# Mutating an antibody Fv against catfish beta-2-microglobulin

The target is beta-2-microglobulin, the small subunit of MHC class I molecules, from the channel catfish Ictalurus punctatus. The site is a patch of loops and strands with exposed aromatic side chains.

Target sequence: KESPPKIQVYSRNPGEFGKENTLICHVSDFHPPDITIDLLKNGEVIPNAEQTDLAFEKGWKFHLTKSVSFTPTSNDKFTCRVRHLKETKNISWEPDM

Starting heavy (HC) and light (LC) variable domains: VH: QVQLQESGPGLVKPSETLSLTCTVSGFSLSDYYWHWVRQAPGKGLEWLGVIINGEYTIYNTPFTSRLTISVDTSKNQFSLKLSSVTAADTAVYYCARGNDDDSLHWGQGTLVTVSS VL: EIVLTQSPDFQSVTPKEKVTITCRASQSIDNYLHWYQQKPDQSPKLLIKHASELDSGIPSRFSGSGSGTDFTLTINSLEAEDAATYYCQQIYSSPITFGQGTKLEIK

The two are predicted to dock like this:
């Protein structure tokens, strides 16, 4: 039974420019578990991101969280790119959130 | 008719790797959820992990560093490897198929004893 | 991790009596709970799925009820072949967990 991912992009700490932080993409409620999550800076994959082990809730709906250290600036755009089945979604990090 | 059959050595020495195989008949390993569960003598059931669609694994937390579940599609088998075993790993090991309704259908089980 | 606690751990019972076994979850699991019967030297056998749905071929003296955190397995008129250990299992979230078991013996 297919279920598309829900995607939340946020930072561990308030999004102050120039301060080291953690970019987090939490992806949930998806099935099947075949999925690709990339954290991007200006369209380029940020290296050394960590991803949680696969887990499920509520009857085989999976969730994953991918995170990476970053220092945001006002000139940079950060996004979470999620590919699931034949669809790709890009969700931008909003530092005021 | 037997659908799930565990096989492997019944005795494993401490610090070695416990290796078991579940032979599946009547089903493709790319479908369903394929589980390993164990039961120490006189004790309850302990879920070890699952392989999903022949590819994606979820392991129970105490086993994440020692357990590998894998698939051999040419033999329609899925396998368990548990490294660095101790006497605490002595148990009956069951393979099981998870259906669409999330219930388990169990193999016969095989006793593995960890002893010198 | 969701902990399932069964009560009682052990019960010595007389044939024809009604037997009730409970399973309490450490958090709500909706109806994502199954019950299994395990007779000596046998694999577990599914009895009840999703808290209350009797599996095919299971005698009607077995029933299940509950949702959320509190679940009950009932054997309405115990028969000698019902001597076994009974386990609840949650499949609400990973890791999948089982209750510690309830052993029924015939008196």
């Amino acid at each position: 039974k297919e279920s598309p991912p829900k995607i939340q992009v946020y930072s561990r700490n308030p999004g102050e420019f120039g301060k080291e932080n953690t970019l987090i993409c939490h992806v949930s409620d998806f099935h099947p578990p075949d999925i690709t999550i990339d954290l991007l800076k200006n369209g380029e994959v940020i290296p050394n991101a960590e991803q949680t082990d696969l887990a499920f809730e509520k009857g085989w709906k999976f969730h994953l969280t991918k995170s990476v250290s970053f220092t945001p600036t006002s000139n940079d755009k950060f996004t979470c790119r999620v590919r699931h089945l034949k669809e790709t979604k890009n969700i931008s990090w909003e530092p005021d959130m | 008719q037997v659908q799930l059959q565990e096989s492997g050595p019944g005795l494993v020495k401490p610090s070695e790797t416990l290796s078991l195989t579940c032979t599946v008949s009547g089903f493709s390993l790319s479908d369903y959820y394929w589980h390993w569960v164990r039961q120490a003598p006189g004790k309850g059931l302990e879920w070890l992990g699952v392989i999903i669609n022949g590819e994606y694994t979820i392991y129970n937390t105490p086993f994440t560093s020692r357990l590998t579940i894998s698939v051999d599609t040419s033999k329609n088998q899925f396998s368990l490897k548990l490294s660095s075993v101790t006497a605490a790993d002595t148990a009956v090991y069951y393979c099981a198929r998870g259906n669409d309704d999330d219930s388990l259908h169990w193999g016969q089980g095989t006793l593995v004893t960890v002893s010198s | 991790e969701i902990v399932l606690t069964q009560s009682p751990d052990f019960q010595s019972v007389t044939p024809k009596e009604k037997v009730t076994i409970t399973c309490r979850a450490s958090q709500s699991i909706d109806n994502y709970l199954h019950w299994y019967q395990q007779k000596p030297d046998q694999s577990p056998k599914l009895l009840i799925k999703h808290a209350s749905e009797l599996d095919s071929g299971i005698p009607s003296r077995f029933s299940g009820s509950g949702s959320g955190t509190d679940f009950t397995l009932t054997i309405n008129s115990l028969e000698a072949e019902d001597a076994a250990t009974y386990y609840c299992q949650q499949i609400y979230s990973s890791p999948i967990t089982f209750g510690q078991g309830t052993k029924l013996e015939i008196k």

Numbering is sequential along each chain and follows no antibody scheme. The site comprises target H31, P33 and D34, the stretch from L54 to W60, and F62. All structures and binding effects here are computed predictions, with no experimental measurements behind them. Each step mutates the baseline, meaning the best design so far.

## Step 1: HC Y to L at position 56

HC Y56, in CDR-H2, lies against target P33 and D34 and hydrogen-bonds to D34. The mutant ranks worse and is dropped. Leucine keeps P33 and reaches target L54 but loses D34, which now has the like-charged HC E55 nearby. A broad ring probably covers this loop better.

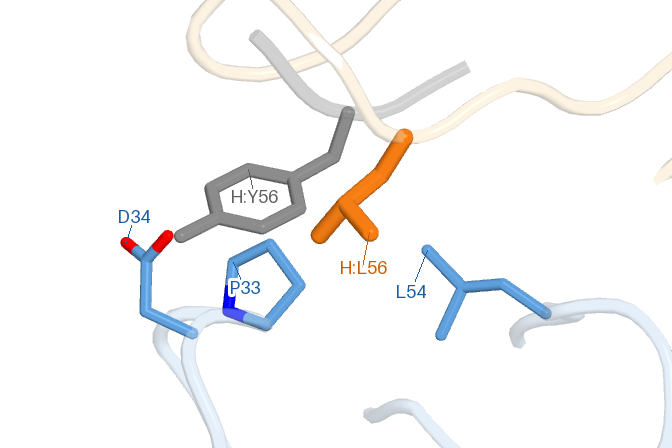
HC Y (gray) to L (orange) at position 56, with target P33, D34 and L54 (blue). Dashes in these pictures mark polar contacts in a single prediction; the text follows the consensus of the predictions, so the two can differ.

## Step 2: LC S to T at position 52, LC S to D at position 94

LC S52 has no steady target contact, while LC S94 rests on target F56 and hydrogen-bonds to its backbone. The pair is expected to be a weaker binder, so the baseline stays. Aspartate keeps those bonds and adds target A55. Placing a charge beside a hydrophobic ring may be costly, though neither mutation is isolated.

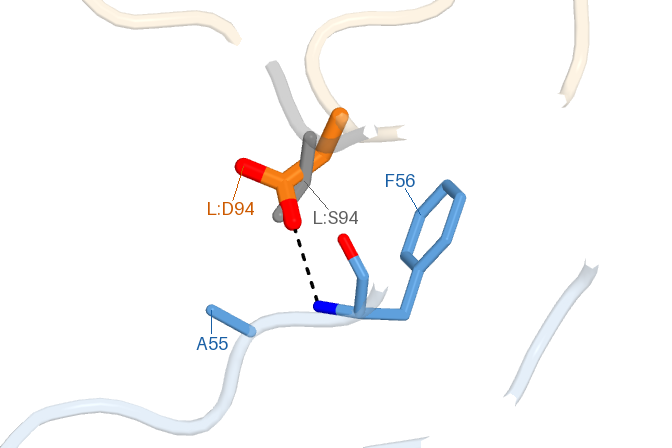
LC S to D at position 94, with target A55 and F56.

## Step 3: HC I to L at position 52, LC I to V at position 91

HC I52 contacts target P33, W60 and F62, and LC I91 grazes target F56 and G59. Together the mutations rank worse and are discarded. Leucine loses P33, valine only brushes F56, and hydrogen bonds to target H31 and D34 disappear. Either mutation, or their combination, could be responsible.

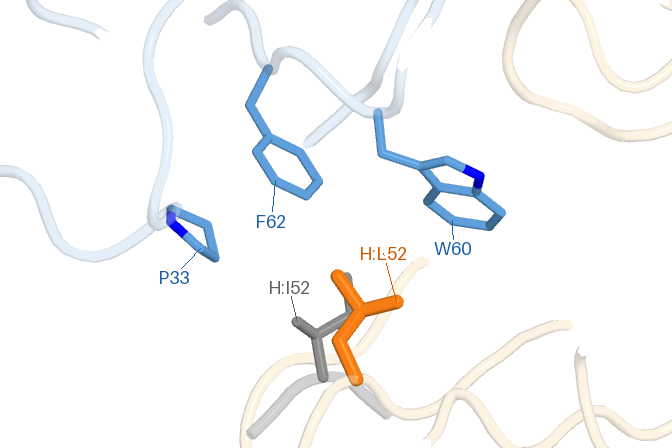
HC I to L at position 52, with target P33, W60 and F62.

## Step 4: HC G to L at position 54, HC E to R at position 55

Neither original residue consistently touches the target. The variant ranks about the same, leaving the baseline in place. Arginine forms a salt bridge with target D34, but HC H35 and V50 lose target W60, so gains and losses may cancel.

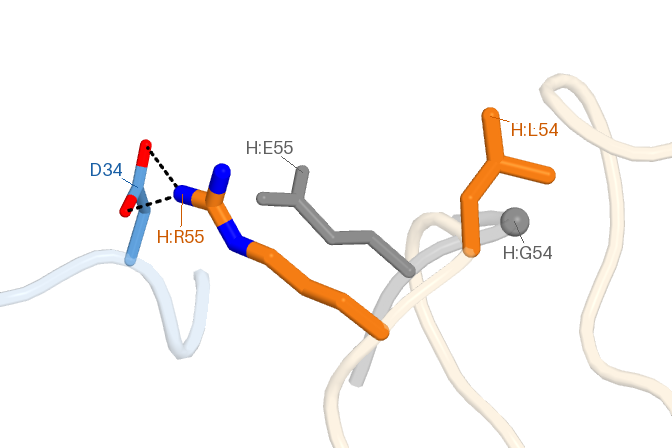
HC G to L at position 54 and E to R at 55, with target D34.

## Step 5: HC N to Y at position 53, LC I to T at position 91

HC N53 only skims target P32, as LC I91 does target F56 and G59. This design is expected to be a stronger binder and becomes the baseline. Tyrosine settles against target P33, threonine stays marginal, and LC Y92 gains a backbone hydrogen bond to target G59. Aromatic rings pair well with proline, a plausible reason, although the two mutations share the credit.

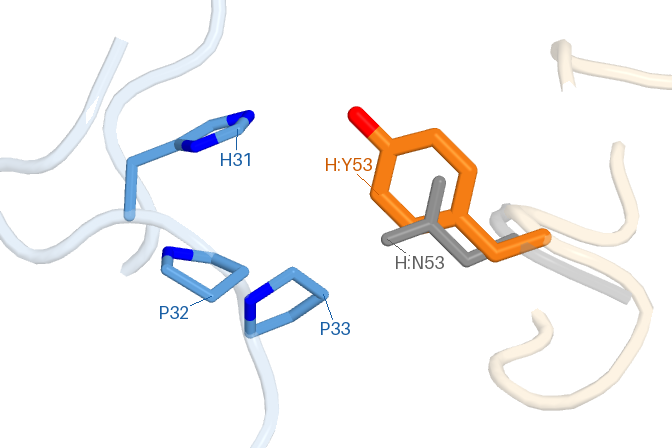
HC N to Y at position 53, with target H31, P32 and P33.

## Step 6: HC N to D at position 99

HC N99, in CDR-H3, makes no lasting target contact. The ranking is essentially unchanged, and asparagine stays. Aspartate does not engage the target either, which likely explains the indifference.

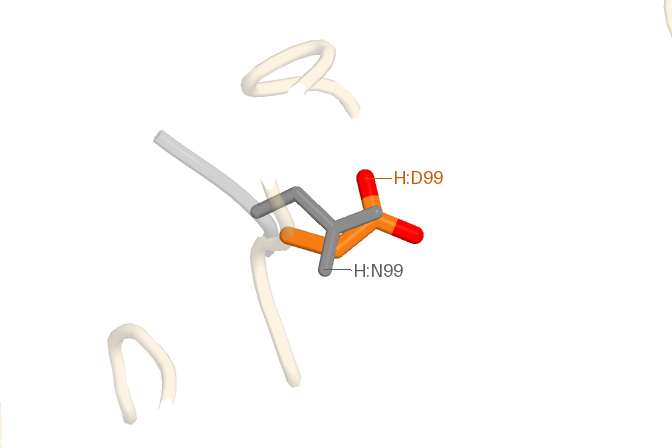
HC N to D at position 99, with no target residue close enough to draw.

## Step 7: HC D to L at position 101

HC D101 also lacks a steady target partner. The mutant ranks far worse and is set aside. Leucine reaches target F56, G59 and W60, but HC Y33 and LC I96 both lose W60. It may be crowding out better packing around the tryptophan.

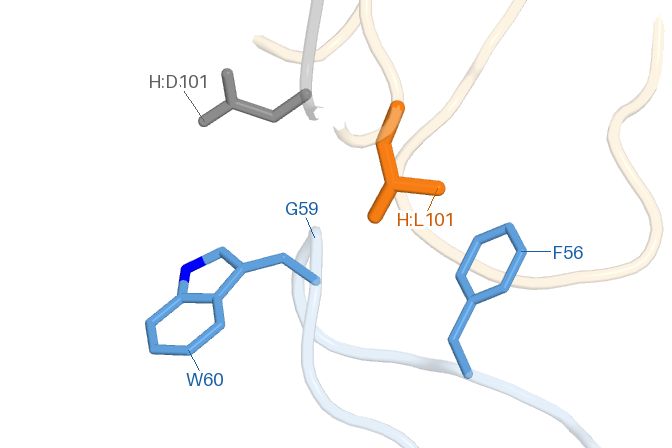
HC D to L at position 101, with target F56, G59 and W60.

## Step 8: HC Y to V at position 56, LC T to Y at position 91

HC Y56 covers target P33 and D34, while LC T91 brushes target F56 and W60. A much weaker binder is expected, so neither mutation stays. Valine retains both neighbors, but HC E55 approaches target D34 and LC I96 loses F56. The lost ring or the added bulk in CDR-L3 could be at fault.

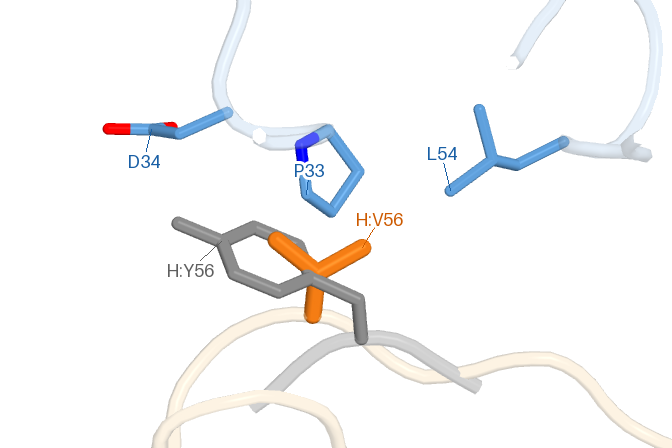
HC Y to V at position 56, with target P33, D34 and L54.

## Step 9: HC I to L at position 52

In the current baseline, HC I52 contacts only target F62. Leucine ranks better and is carried forward. It touches both target W60 and F62, suggesting that its branching fits this aromatic pair. The contrast with step 3 may reflect the accompanying LC valine there or the changed baseline here.

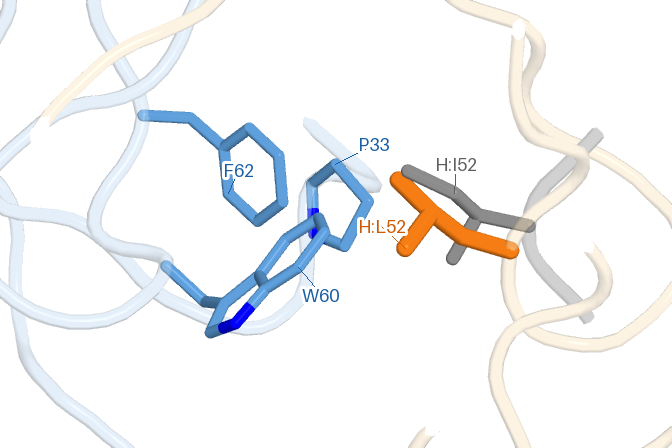
HC I to L at position 52, with target P33, W60 and F62.

## Step 10: HC Y to N at position 53, LC S to T at position 52

HC Y53 now lies against target H31 and P33 and hydrogen-bonds to H31. LC S52 sits outside the interface. The variant ranks worse and is dropped. Neither replacement holds a target contact, so losing the tyrosine seems the likelier cause.

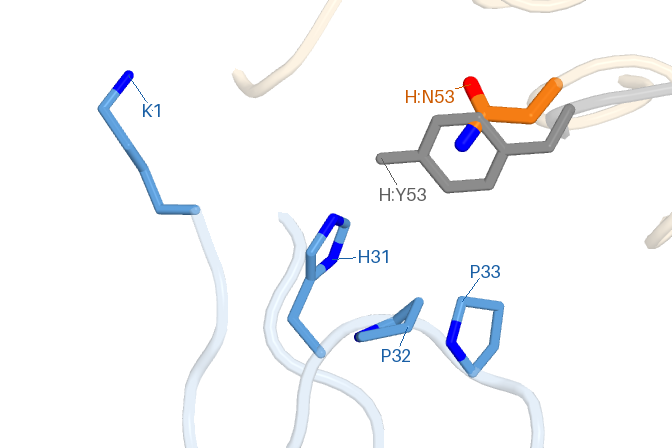
HC Y to N at position 53, with target K1, H31, P32 and P33.

## Step 11: HC Y to I at position 56, LC Y to W at position 32

HC Y56 meets target P33 and D34, and LC Y32 meets target K58 and G59. This combination is expected to be a far weaker binder, so both tyrosines stay. Isoleucine keeps P33 and D34, tryptophan shifts to target G59 and W60, and HC L52 loses W60. The larger ring may disturb packing there, but its effect is not isolated.

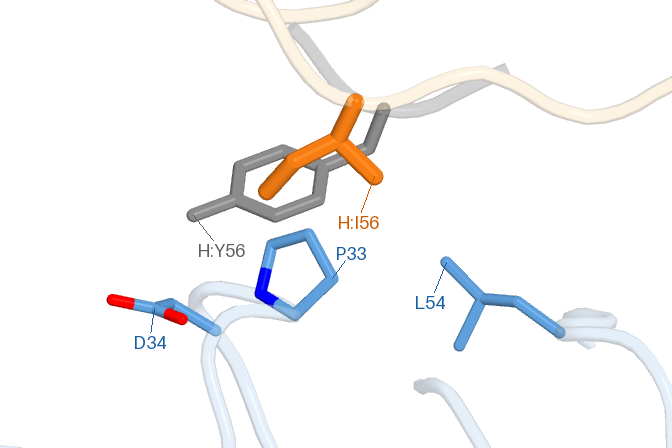
HC Y to I at position 56, with target P33, D34 and L54.

## Step 12: HC V to W at position 50, HC Y to N at position 53

HC V50 currently has no stable target contact, whereas HC Y53 engages target H31 and P33. The pair ranks far worse and is rejected. Tryptophan reaches target F56, W60 and F62, while HC L52 loses the latter two. Asparagine hydrogen-bonds to target D34. These gains apparently cannot repay the displaced leucine and missing tyrosine.

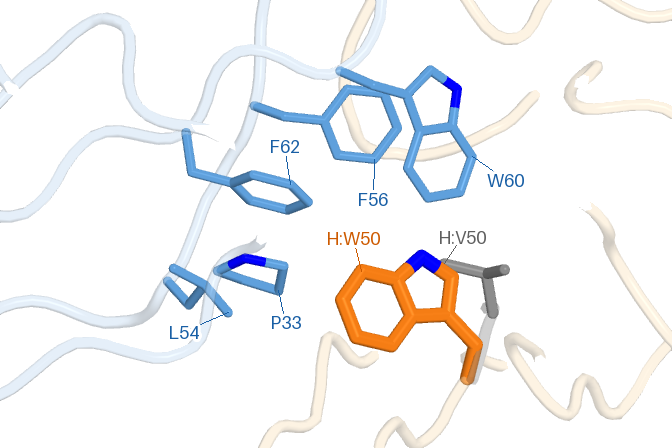
HC V to W at position 50, with target P33, L54, F56, W60 and F62.

## Step 13: HC E to R at position 55, HC D to E at position 100

Neither acidic residue has a regular target partner. Predicted binding is about the same, and the baseline holds. Arginine only grazes target D34, while HC E100 hydrogen-bonds to the target K1 backbone and, through its own backbone, to target W60. HC D102 loses its W60 bond, perhaps making this an even trade.

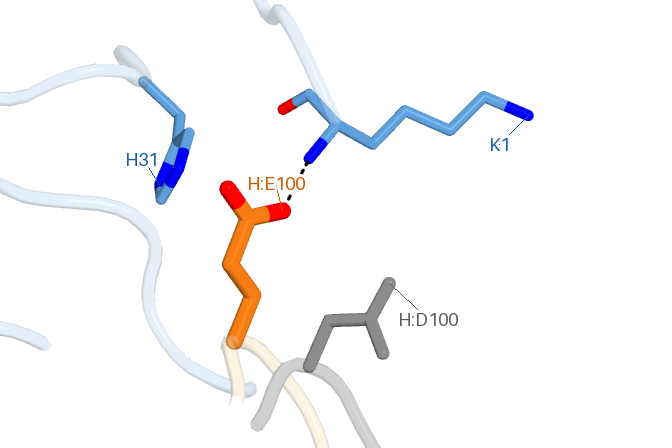
HC D to E at position 100, with target K1 and H31.

## Step 14: LC Y to E at position 32

LC Y32, in CDR-L1, rests along target K58 and G59. Glutamate is expected to give a weaker binder and is not kept. It makes no steady contact, although LC D30 gains a salt bridge to K58. Ring packing appears more useful here than a complementary charge.

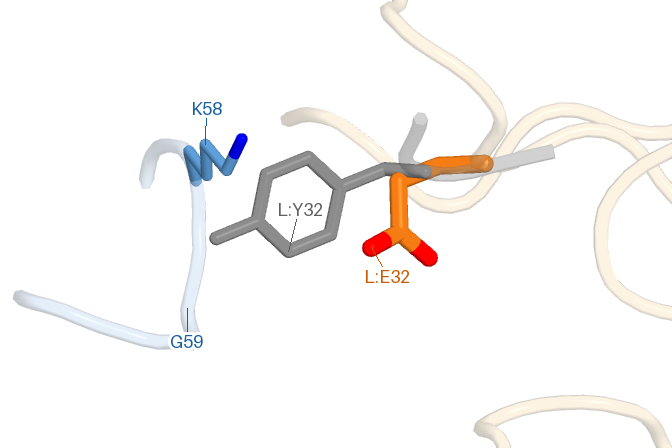
LC Y to E at position 32, with target K58 and G59.

## Step 15: HC H to M at position 35, HC D to Y at position 102

HC H35 sits against target W60, and HC D102 hydrogen-bonds to it. Replacing both ranks far worse, so they remain. Methionine loses contact, tyrosine meets target F56 instead, and HC Y33 and L52 also let go of W60. The tryptophan's pocket probably comes apart.

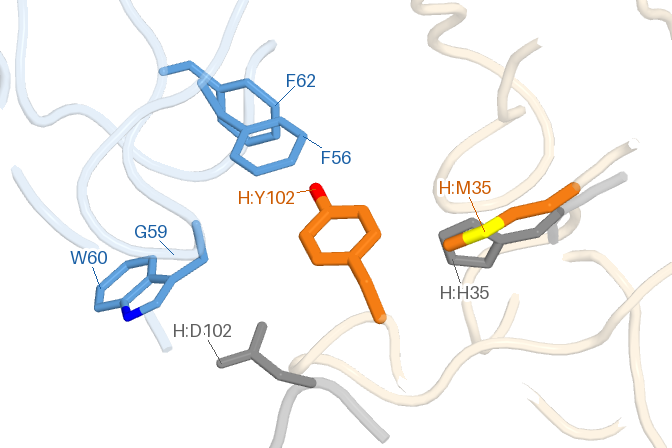
HC H to M at position 35 and D to Y at 102, with target F56, G59, W60 and F62.

## Step 16: HC G to N at position 98, HC D to E at position 100

Both CDR-H3 residues lack persistent target contacts. The design ranks slightly better and becomes the baseline. Asparagine just brushes target W60 and glutamate has no steady partner, so the contacts do not explain this small gain.

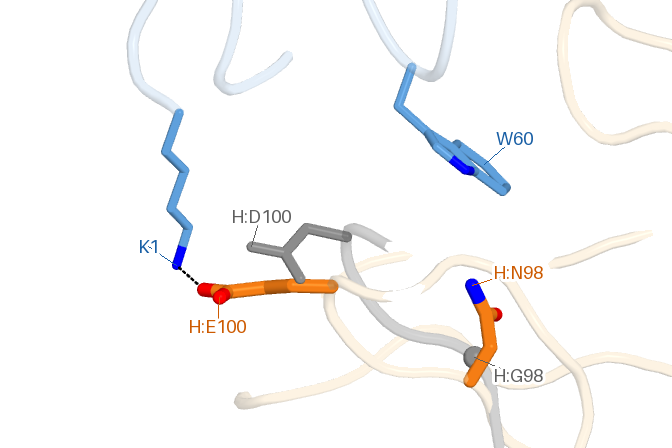
HC G to N at position 98 and D to E at 100, with target K1 and W60.

## Step 17: LC Y to F at position 32

LC Y32 still contacts target K58 and G59. The mutant ranks about level, and tyrosine is retained. Phenylalanine keeps G59 but loses K58. Taken with step 14, this suggests that the ring matters more than its hydroxyl.

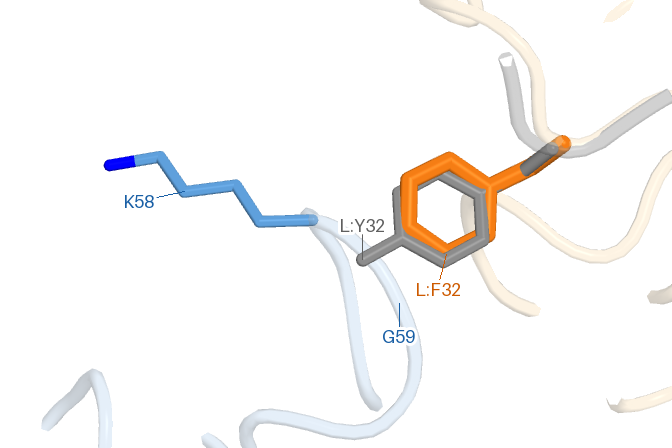
LC Y to F at position 32, with target K58 and G59.

## Step 18: HC Y to N at position 53, HC G to L at position 54

HC Y53 holds target H31 and P33, while HC G54 has no steady partner. The result is expected to be a much weaker binder and is discarded. Asparagine keeps only P33, leucine adds no contact, and LC Y92 loses its bond to target G59. Removing glycine's flexibility may compound the lost ring, although step 4 tolerates that leucine.

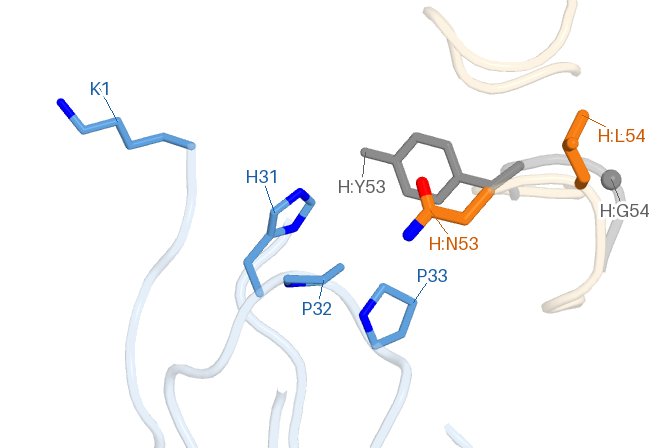
HC Y to N at position 53 and G to L at 54, with target K1, H31, P32 and P33.

## Step 19: HC S to G at position 103, LC Y to F at position 32

HC S103 makes no regular target contact, and LC Y32 lies along target K58 and G59. The ranking hardly moves, so the baseline stands. Glycine adds no contact and phenylalanine again keeps G59, consistent with a dispensable hydroxyl.

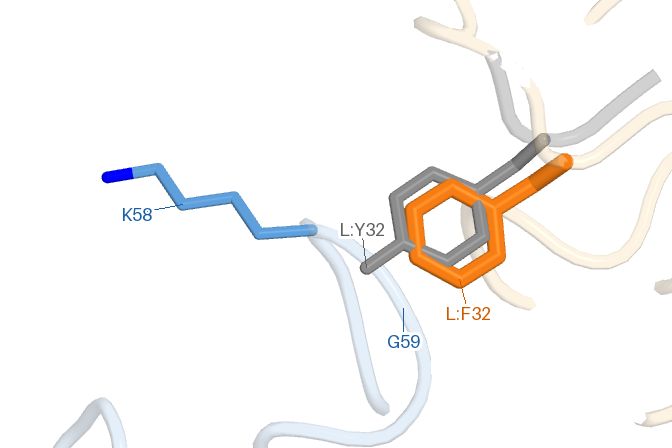
LC Y to F at position 32, with target K58 and G59.

## The resulting design

The best design comes from step 16 and ranks far better than the start, with a confidently predicted interface. It carries HC L52, Y53, N98 and E100, plus LC T91.

Final sequences: VH: QVQLQESGPGLVKPSETLSLTCTVSGFSLSDYYWHWVRQAPGKGLEWLGVILYGEYTIYNTPFTSRLTISVDTSKNQFSLKLSSVTAADTAVYYCARNNEDDSLHWGQGTLVTVSS VL: EIVLTQSPDFQSVTPKEKVTITCRASQSIDNYLHWYQQKPDQSPKLLIKHASELDSGIPSRFSGSGSGTDFTLTINSLEAEDAATYYCQQTYSSPITFGQGTKLEIK

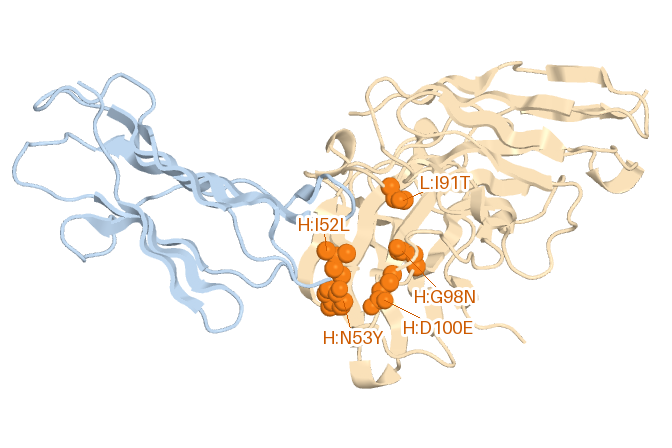
The final complex, with the target pale blue, the binder pale orange and side chains that differ from the start as orange spheres.

## What this target wants

The predictions favor a close fit around target F56, W60 and F62. HC Y33 and H35 set rings against W60, and HC D102 supplies a hydrogen-bond acceptor. Medium aliphatic side chains at HC L52, HC I58 and LC I96 complete the packing.

At the target loop from H31 to D34, the models prefer tyrosine at HC 53 and 56. Every variant replacing either ranks worse, although most carry a second mutation. Along target F56 to G59, LC Y92 and S94 provide backbone hydrogen bonds, and LC 32 suits tyrosine or phenylalanine.

The predictions argue against leucine at HC 101, acid at LC 32 and, less certainly, acid at LC 94 or added bulk at HC 50, LC 32 and LC 91. New contacts tend to bring no predicted benefit when they displace existing packing on target W60.